Recognition of a YlxR domain-containing protein by a nanobody

The target is a YlxR domain-containing protein from Tissierellia, possibly one domain of a longer chain. Its binding site consists mainly of helices, with a few loop residues.

Target sequence: MRRCVVCMEGAPKNELLRIVKTDDGVVFDKSGKMNGRGAYVMKDEKCLLSPKLRDKLQAALKINIKNEDFEVLLDNIKKESE

Starting binder, a nanobody (VHH) of 121 residues: EVQLVESGGGTVQPGGSLRLSCEVSGTISRIIFGGWDRQAPGKQRELVATISSNGWTYYADSVKGRFAISRDKDKNTVYLEMNNLKPEDTAVYYCDVAAYPPESDGQIESWGQGTQVTVSS

Predicted complex (target, then binder):
Amino acid sequence: MRRCVVCMEGAPKNELLRIVKTDDGVVFDKSGKMNGRGAYVMKDEKCLLSPKLRDKLQAALKINIKNEDFEVLLDNIKKESE
Amino acid sequence: EVQLVESGGGTVQPGGSLRLSCEVSGTISRIIFGGWDRQAPGKQRELVATISSNGWTYYADSVKGRFAISRDKDKNTVYLEMNNLKPEDTAVYYCDVAAYPPESDGQIESWGQGTQVTVSS
């Protein structure tokens, strides 16, 4: 069980998306097996489209996310939710 | 400084339509998330609709099929088209925006003062 960084509710891993810090920024970890610090967000548009998403991810991963990297992350998460 | 100007509220009869606008001006690059909350007297504030910078949208179940959120990338404006309005849609509607600043990797958040929507005969 993991806690969503946006809503702070706990859920099984299969109800969450994992976002991972990498050397090149931040990526959606589709496999769930990437090494590194991860943060979890509910598979729920209320969390995924929250105005607080970026700040919550930055705090949980202890990084600053570049604007263009956040846009790429949003695109990848959108594709996963479609 | 970031300024939010909400408009388009008013009084309509059931079945009517309104278009809300939320114009964001000031020192921003572009909107990341734009959305609308609403609060009726005696009720909790609820999220109505959200749109992201990549066009991804969310709607509350109570408004799906009747409301459409959109944005104008060139004007930093978020719209809420409200169709087939019902008395239960009566509320103050608040714009909520997160935006990129022009020269940094930060985020600016702003909330509007609200615009009244009243649906009554």

Numbering runs sequentially along each chain, without an antibody scheme. The target presents nonpolar Leu49, Pro51, Phe70 and Leu74 among polar residues such as Arg54, Asp55, Asn67, Glu71 and Asp75, and meets all three binding loops of the nanobody (CDR1 to CDR3). All structures and binding outcomes here are computational estimates, not measurements.

Each design is made from the baseline, the best binder so far. Residues belong to the binder unless assigned to the target.

Design 1. G55V and G106S give side chains to two glycines. Gly55 in CDR2 grazes target Lys78, and Gly106 in CDR3 hydrogen-bonds through its backbone to target Arg54. Under these replacements, predicted affinity goes down, and the baseline stays. The binding orientation is too uncertain to assign new contacts. Either side chain might restrict its loop, but their effects cannot be separated.

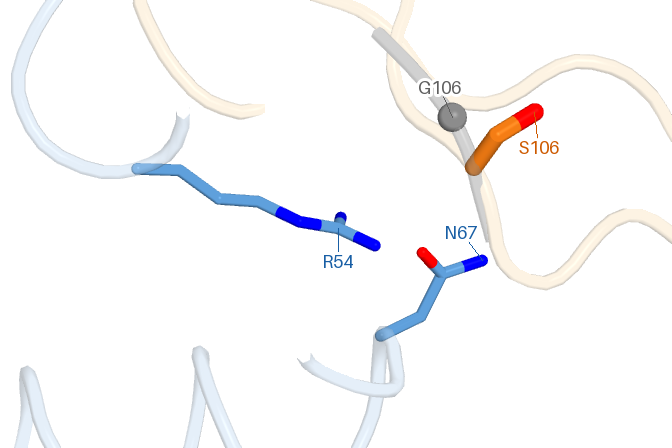
G106S, with the old residue in gray, the new in orange, and target Arg54 and Asn67 in blue. Throughout, dashed lines are the polar contacts of just the one model drawn; the text follows the consensus of the predictions, so the two can differ.

Design 2. F33Y, S52Q and D105E alter all three loops. Phe33 in CDR1 nestles among target Leu49, Ser50, Pro51, Leu53, Phe70 and Leu74. Ser52 brushes target Leu49, while Asp105 lies against target Lys66 and hydrogen-bonds with target Arg54 and Asn67. The set leaves a far weaker predicted binder and is dropped. No reliable complex emerges. A tyrosine hydroxyl may be costly in such nonpolar surroundings, although either of the other enlarged side chains could be responsible.

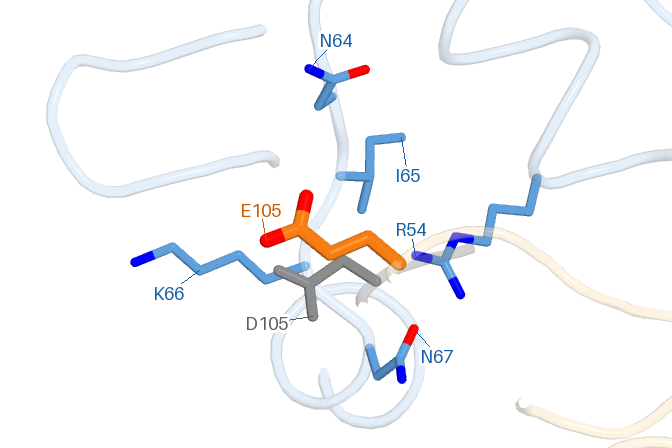
D105E with target Arg54 and the stretch from Asn64 to Asn67.

Design 3. N54W, Y100N and Q107D each replace a hydrogen-bonding residue. Asn54 in CDR2 bonds to target Leu74, Asp75 and Lys78. In CDR3, Tyr100 bonds to target Asn67 and Glu71 and leans on target Arg54, while Gln107 bonds to the backbone of target Pro51. The modelled result is greatly impaired binding, and none is kept. The new contacts are uncertain, but disrupting polar anchors in two loops at once is a plausible cause.

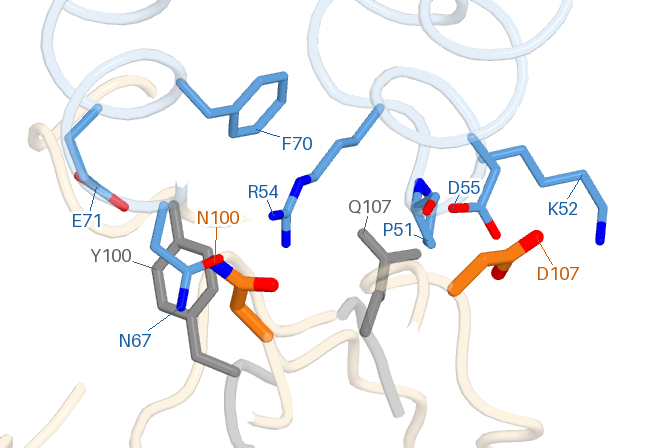
Y100N and Q107D laid onto the baseline pose, with target Pro51, Arg54, Asn67 and Glu71.

Design 4. I32L moves the branch point of a CDR1 side chain resting against target Phe70. The computed binding verdict is neutral, and the baseline is unchanged. Leucine meets the same ring, suggesting that this contact accepts either aliphatic shape.

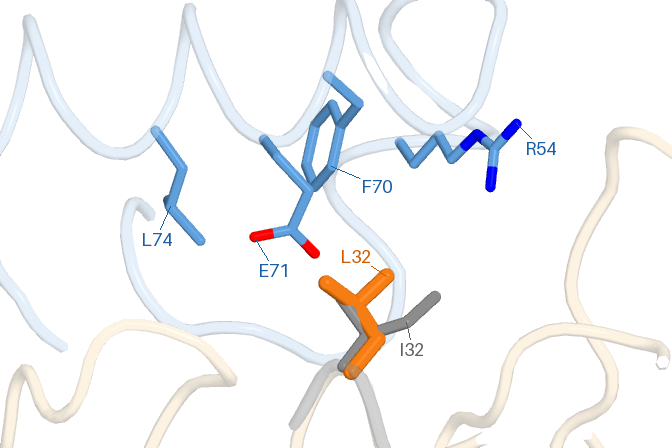
I32L with target Arg54, Phe70, Glu71 and Leu74.

Design 5. I32L is paired with E109L. Glu109 in CDR3 forms a salt bridge with target Lys52 but also sits near the like charge of target Asp55. Against the baseline, this design ranks higher for predicted binding, and both replacements are carried forward. Leu32 stays on target Phe70, Leu109 covers target Pro51, and Gln107 gains a hydrogen bond to target Asp55, though Tyr100 leaves target Arg54. Since I32L alone is neutral, E109L probably supplies the gain, with nonpolar contact and relief of repulsion outweighing the lost salt bridge.

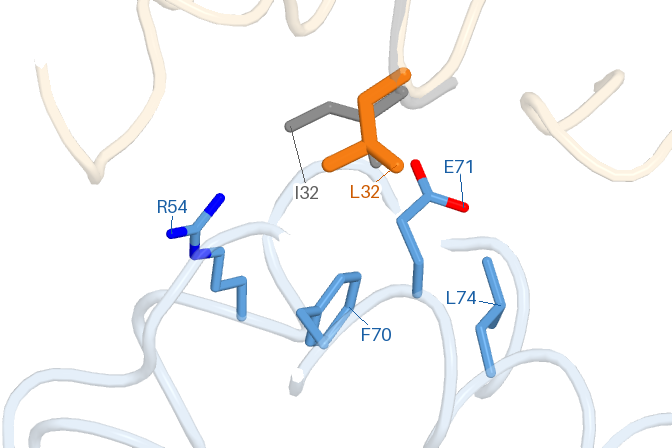
I32L in this pairing, with target Arg54, Phe70, Glu71 and Leu74.

Design 6. S52T, N54G and G55D all fall in CDR2. Ser52 lightly touches target Leu49 and Leu74, and Gly55 skims target Lys78. Asn54 rests on target Leu74 and hydrogen-bonds to target Asp75 and Lys78. Given these replacements, the nanobody is expected to bind worse, so they are discarded. All three new residues make only glancing contact, and Gly106 loses its bond to target Arg54. Removing the Asn54 side chain is a likely contributor, though not an isolated one.

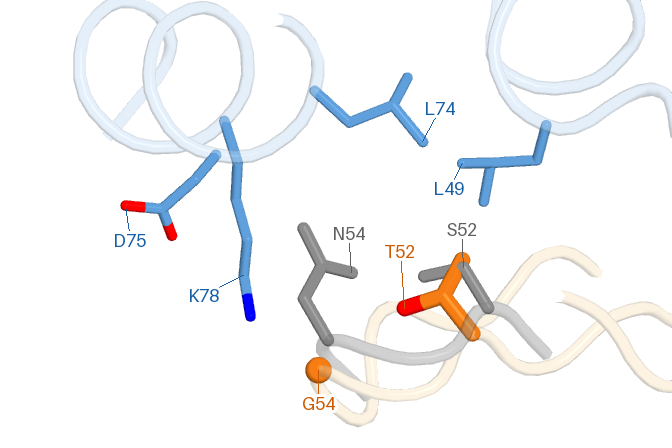
N54G and S52T with target Leu49, Leu74, Asp75 and Lys78.

Design 7. S53H replaces a CDR2 serine that hydrogen-bonds to target Glu71. Under S53H, predicted affinity holds about steady, and serine stays. Histidine lies against target Glu71 and Leu74, bonding to the former's backbone and to target Asp75. These gains may be offset elsewhere, as Thr50 parts from target Leu49 and Trp56 from target Ser81.

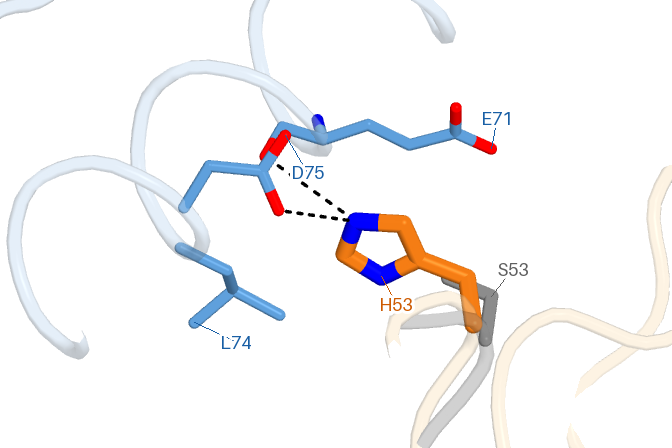
S53H with target Glu71, Leu74 and Asp75.

Design 8. S53I exchanges the same serine, the partner of target Glu71, for a branched hydrocarbon. It leaves a stronger predicted binder, which becomes the baseline. Ile53 presses against target Glu71 without a hydrogen bond, and Arg30 loses its salt bridge to that residue. Covering the glutamate's methylene groups may be worth more than these polar interactions, which compete with water. Unlike histidine, isoleucine also has no polar side-chain atoms to desolvate.

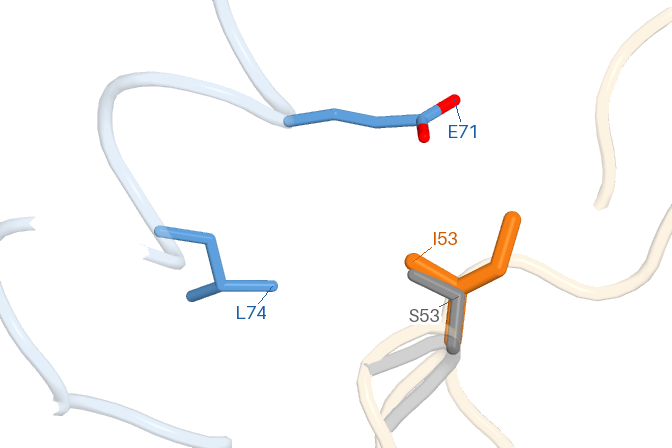
S53I with target Glu71 and Leu74.

Design 9. R30N, S52A, D96F and P102R replace residues with little hold on the target. Arg30 just reaches target Glu71, Ser52 target Leu49 and Leu74, and Asp96 target Pro51; Pro102 has no lasting contact. The modelled result is improved binding, and all four enter the baseline. Phe96 in CDR3 now lies against target Pro51, which Ala98 releases. Thr50 gains a hydrogen bond to the backbone of target Leu49, and Tyr58 also meets that leucine. Ala52 remains marginal, while Asn30 and Arg102 find no steady partner. An aromatic ring against proline is an attractive explanation, but no single replacement can be credited.

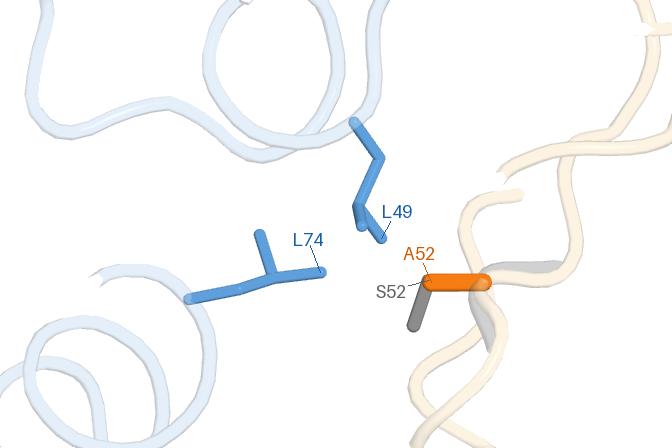
S52A with target Leu49 and Leu74.

Design 10. G106D adds a carboxylate at Gly106, whose backbone now hydrogen-bonds to target Asn67. The computed binding verdict is strongly unfavorable, and the baseline stands. Asp106 makes no persistent contact, Tyr100 loses its hold on target Glu71, and Trp56 leaves target Leu74. Another acid near Glu103 and Asp105 may rearrange CDR3, as might the loss of glycine's flexibility in this loop sequence.

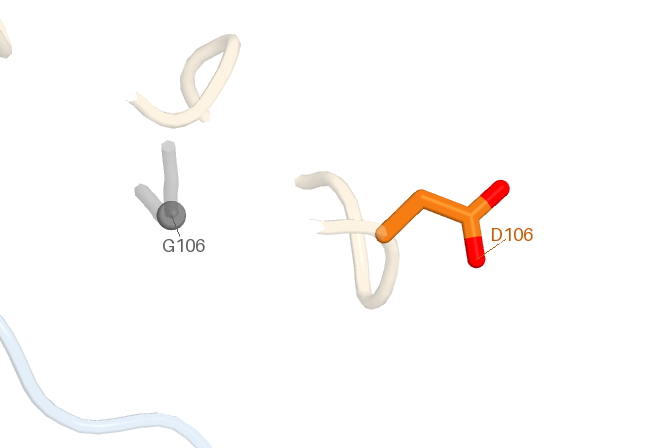
G106D with the old binder laid onto the new pose and no target residue near enough to draw.

Design 11. L32Y, F33H, I53L and D105G change four contacting residues. Leu32 meets target Phe70; Phe33 meets target Leu49, Pro51, Phe70 and Leu74; and Ile53 meets target Glu71. Asp105 engages target Lys66 and Asn67 and forms a salt bridge with target Arg54. Given this set, the nanobody is expected to bind far worse, and it is not adopted. Tyr32 and Gly105 disengage, while Leu53 preserves its contact. His33 retains only target Leu49, bonding to its backbone. Reduced cover of the nonpolar patch and the lost CDR3 anchor probably both contribute.

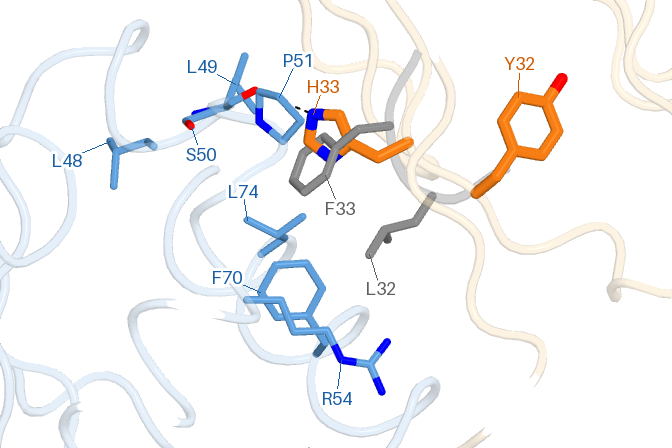
F33H and L32Y with target Leu49, Pro51, Phe70, Leu74 and their neighbors.

Design 12. E103G, S104T and G106D cluster in CDR3. Glu103 has no stable partner, Ser104 grazes target Asn67, and the Gly106 backbone bonds to that asparagine. Under these replacements, predicted affinity goes down sharply, and the baseline is retained. The binder cannot be placed with confidence, so contacts offer no explanation. Removing one neighboring acid is apparently insufficient to accommodate Asp106, at least alongside Thr104.

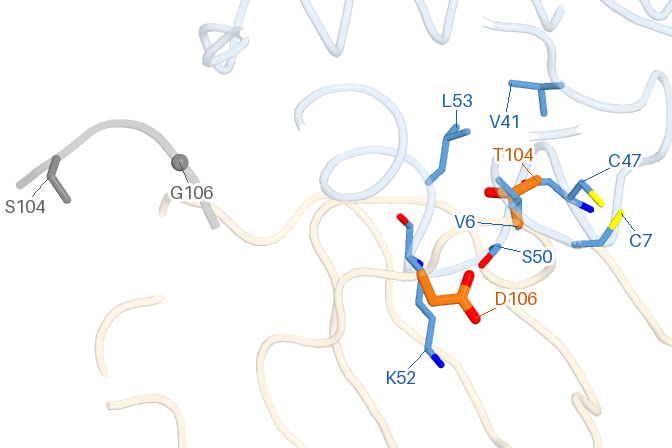
G106D and S104T laid onto the baseline pose, with target residues including Cys47, Ser50, Lys52 and Leu53.

Design 13. E103G alone removes a side chain with no regular contact on the target. It leaves a predicted binder about as good as the baseline and is not carried forward here. Gly103 is equally unengaged, which suggests that the loss in design 12 involves the other replacements.

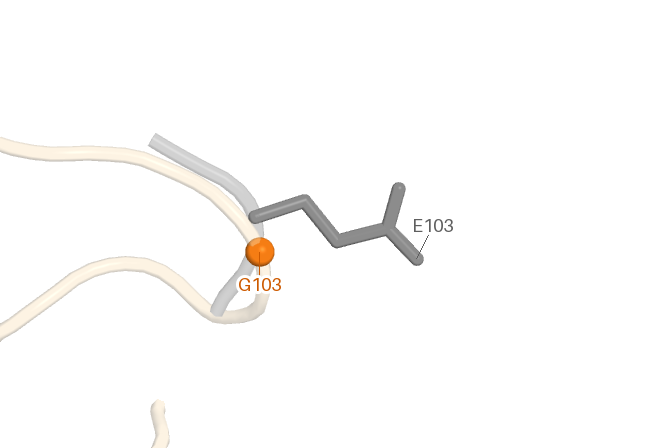
E103G, with no target residue close enough to draw.

Design 14. A52T and N54T accompany two reversions, F96D and R102P. Ala52 brushes target Leu49 and Leu74, Asn54 lies on target Leu74 and bonds to target Asp75, Phe96 covers target Pro51, and Arg102 has no steady partner. Against the baseline, the design ranks far lower for predicted binding and is set aside. Thr52, Thr54 and Asp96 make only faint contacts, and Pro102 none that persists. Thr50 also loses its bond to target Leu49. The losses at positions 54 and 96 are the likeliest causes, in unknown proportion.

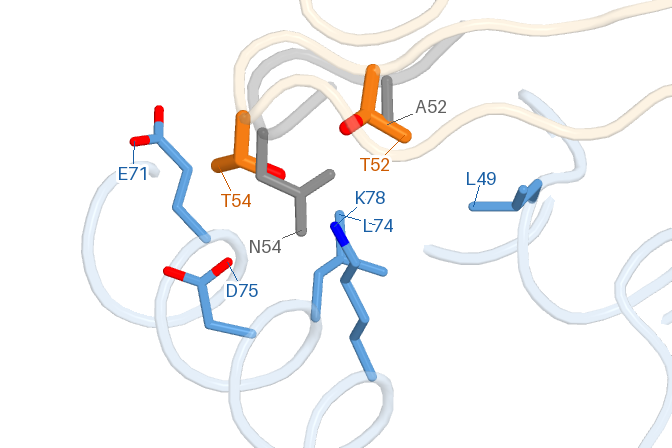
N54T and A52T with target Leu49, Glu71, Leu74, Asp75 and Lys78.

Design 15. L32E, Y58L and G106D span the three loops. Leu32 touches target Phe70, Tyr58 lies along target Glu45, Lys46 and Leu49, and Gly106 bonds to target Asn67. The modelled result is severely impaired binding, leaving the baseline in place. Glu32 keeps target Phe70 and adds a salt bridge to target Arg54, Leu58 keeps the tyrosine's partners, and Asp106 disengages. The binder shifts, however, and Phe33 loses target Leu74 while Tyr100 loses target Asn67. G106D could suffice to explain the fall, as design 10 shows, so the other two cannot be judged.

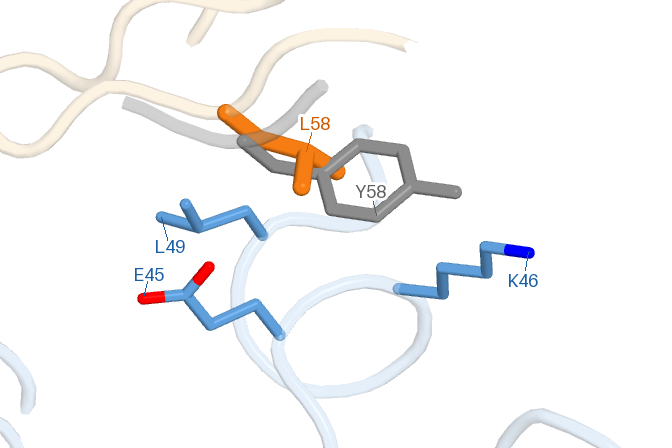
Y58L with target Glu45, Lys46 and Leu49.

Design 16. P101R, E103G and G106D redistribute charge along CDR3. Pro101 and Glu103 lack steady contacts, while the Gly106 backbone bonds to target Asn67. The computed binding verdict is favorable, and all three are kept. Arg101 and Gly103 remain unengaged, and Asp106 only skims target Arg54 and Asn67. Asp105 gains a backbone hydrogen bond to target Arg54 but no longer presses against target Asn67. These contacts do not readily explain the gain. Exchanging proline for arginine, with Glu103 removed, may give the loop a shape or charge balance that accommodates Asp106, but P101R is never tested alone.

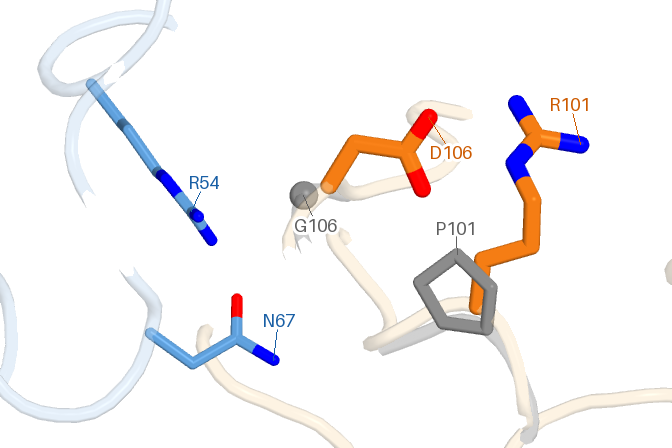
G106D and P101R with target Arg54 and Asn67.

Design 16 is the best overall, with a confidently modelled interface and far better predicted binding than the start. It carries R30N, I32L, S52A, S53I, D96F, P101R, P102R, E103G, G106D and E109L.

Final sequence: EVQLVESGGGTVQPGGSLRLSCEVSGTISNILFGGWDRQAPGKQRELVATIAINGWTYYADSVKGRFAISRDKDKNTVYLEMNNLKPEDTAVYYCFVAAYRRGSDDQILSWGQGTQVTVSS

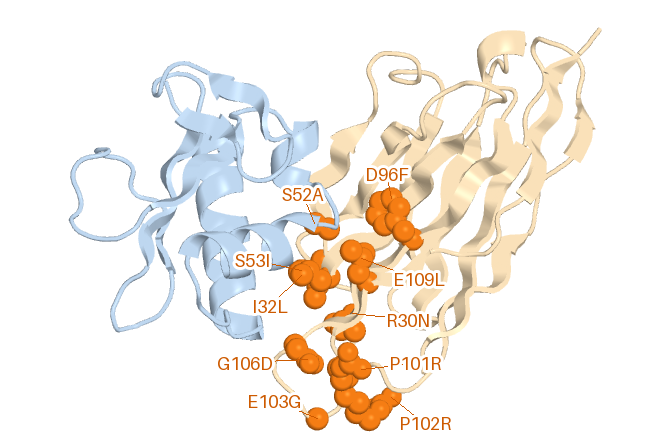
The final complex, with the target pale blue, the binder pale orange and side chains that differ from the start as orange spheres.

The predictions favor a binder that covers this target with nonpolar side chains: leucine or isoleucine at 32 against target Phe70, Phe33 on the target patch of Leu49, Pro51, Phe70 and Leu74, Ile53 along target Glu71, and Phe96 and Leu109 around target Pro51. The evidence for individual gains is clearest at 53 and 109. Trp56, never varied, spreads its large ring from target Glu45 and Leu49 to target Leu74 and Ser81, with Tyr58 alongside.

The favored designs also keep their polar anchors: the Asn54 amide on target Asp75, Tyr100 on target Glu71, Asp105 on target Arg54 and Asn67, and Gln107 on target Asp55. Every design replacing Phe33, Asn54, Tyr100 or Asp105 loses predicted binding, though always in company with other replacements. The predictions further discourage an acid at 109 near target Asp55, and Asp106 in an otherwise unchanged CDR3; that aspartate is favored only together with Arg101 and Gly103.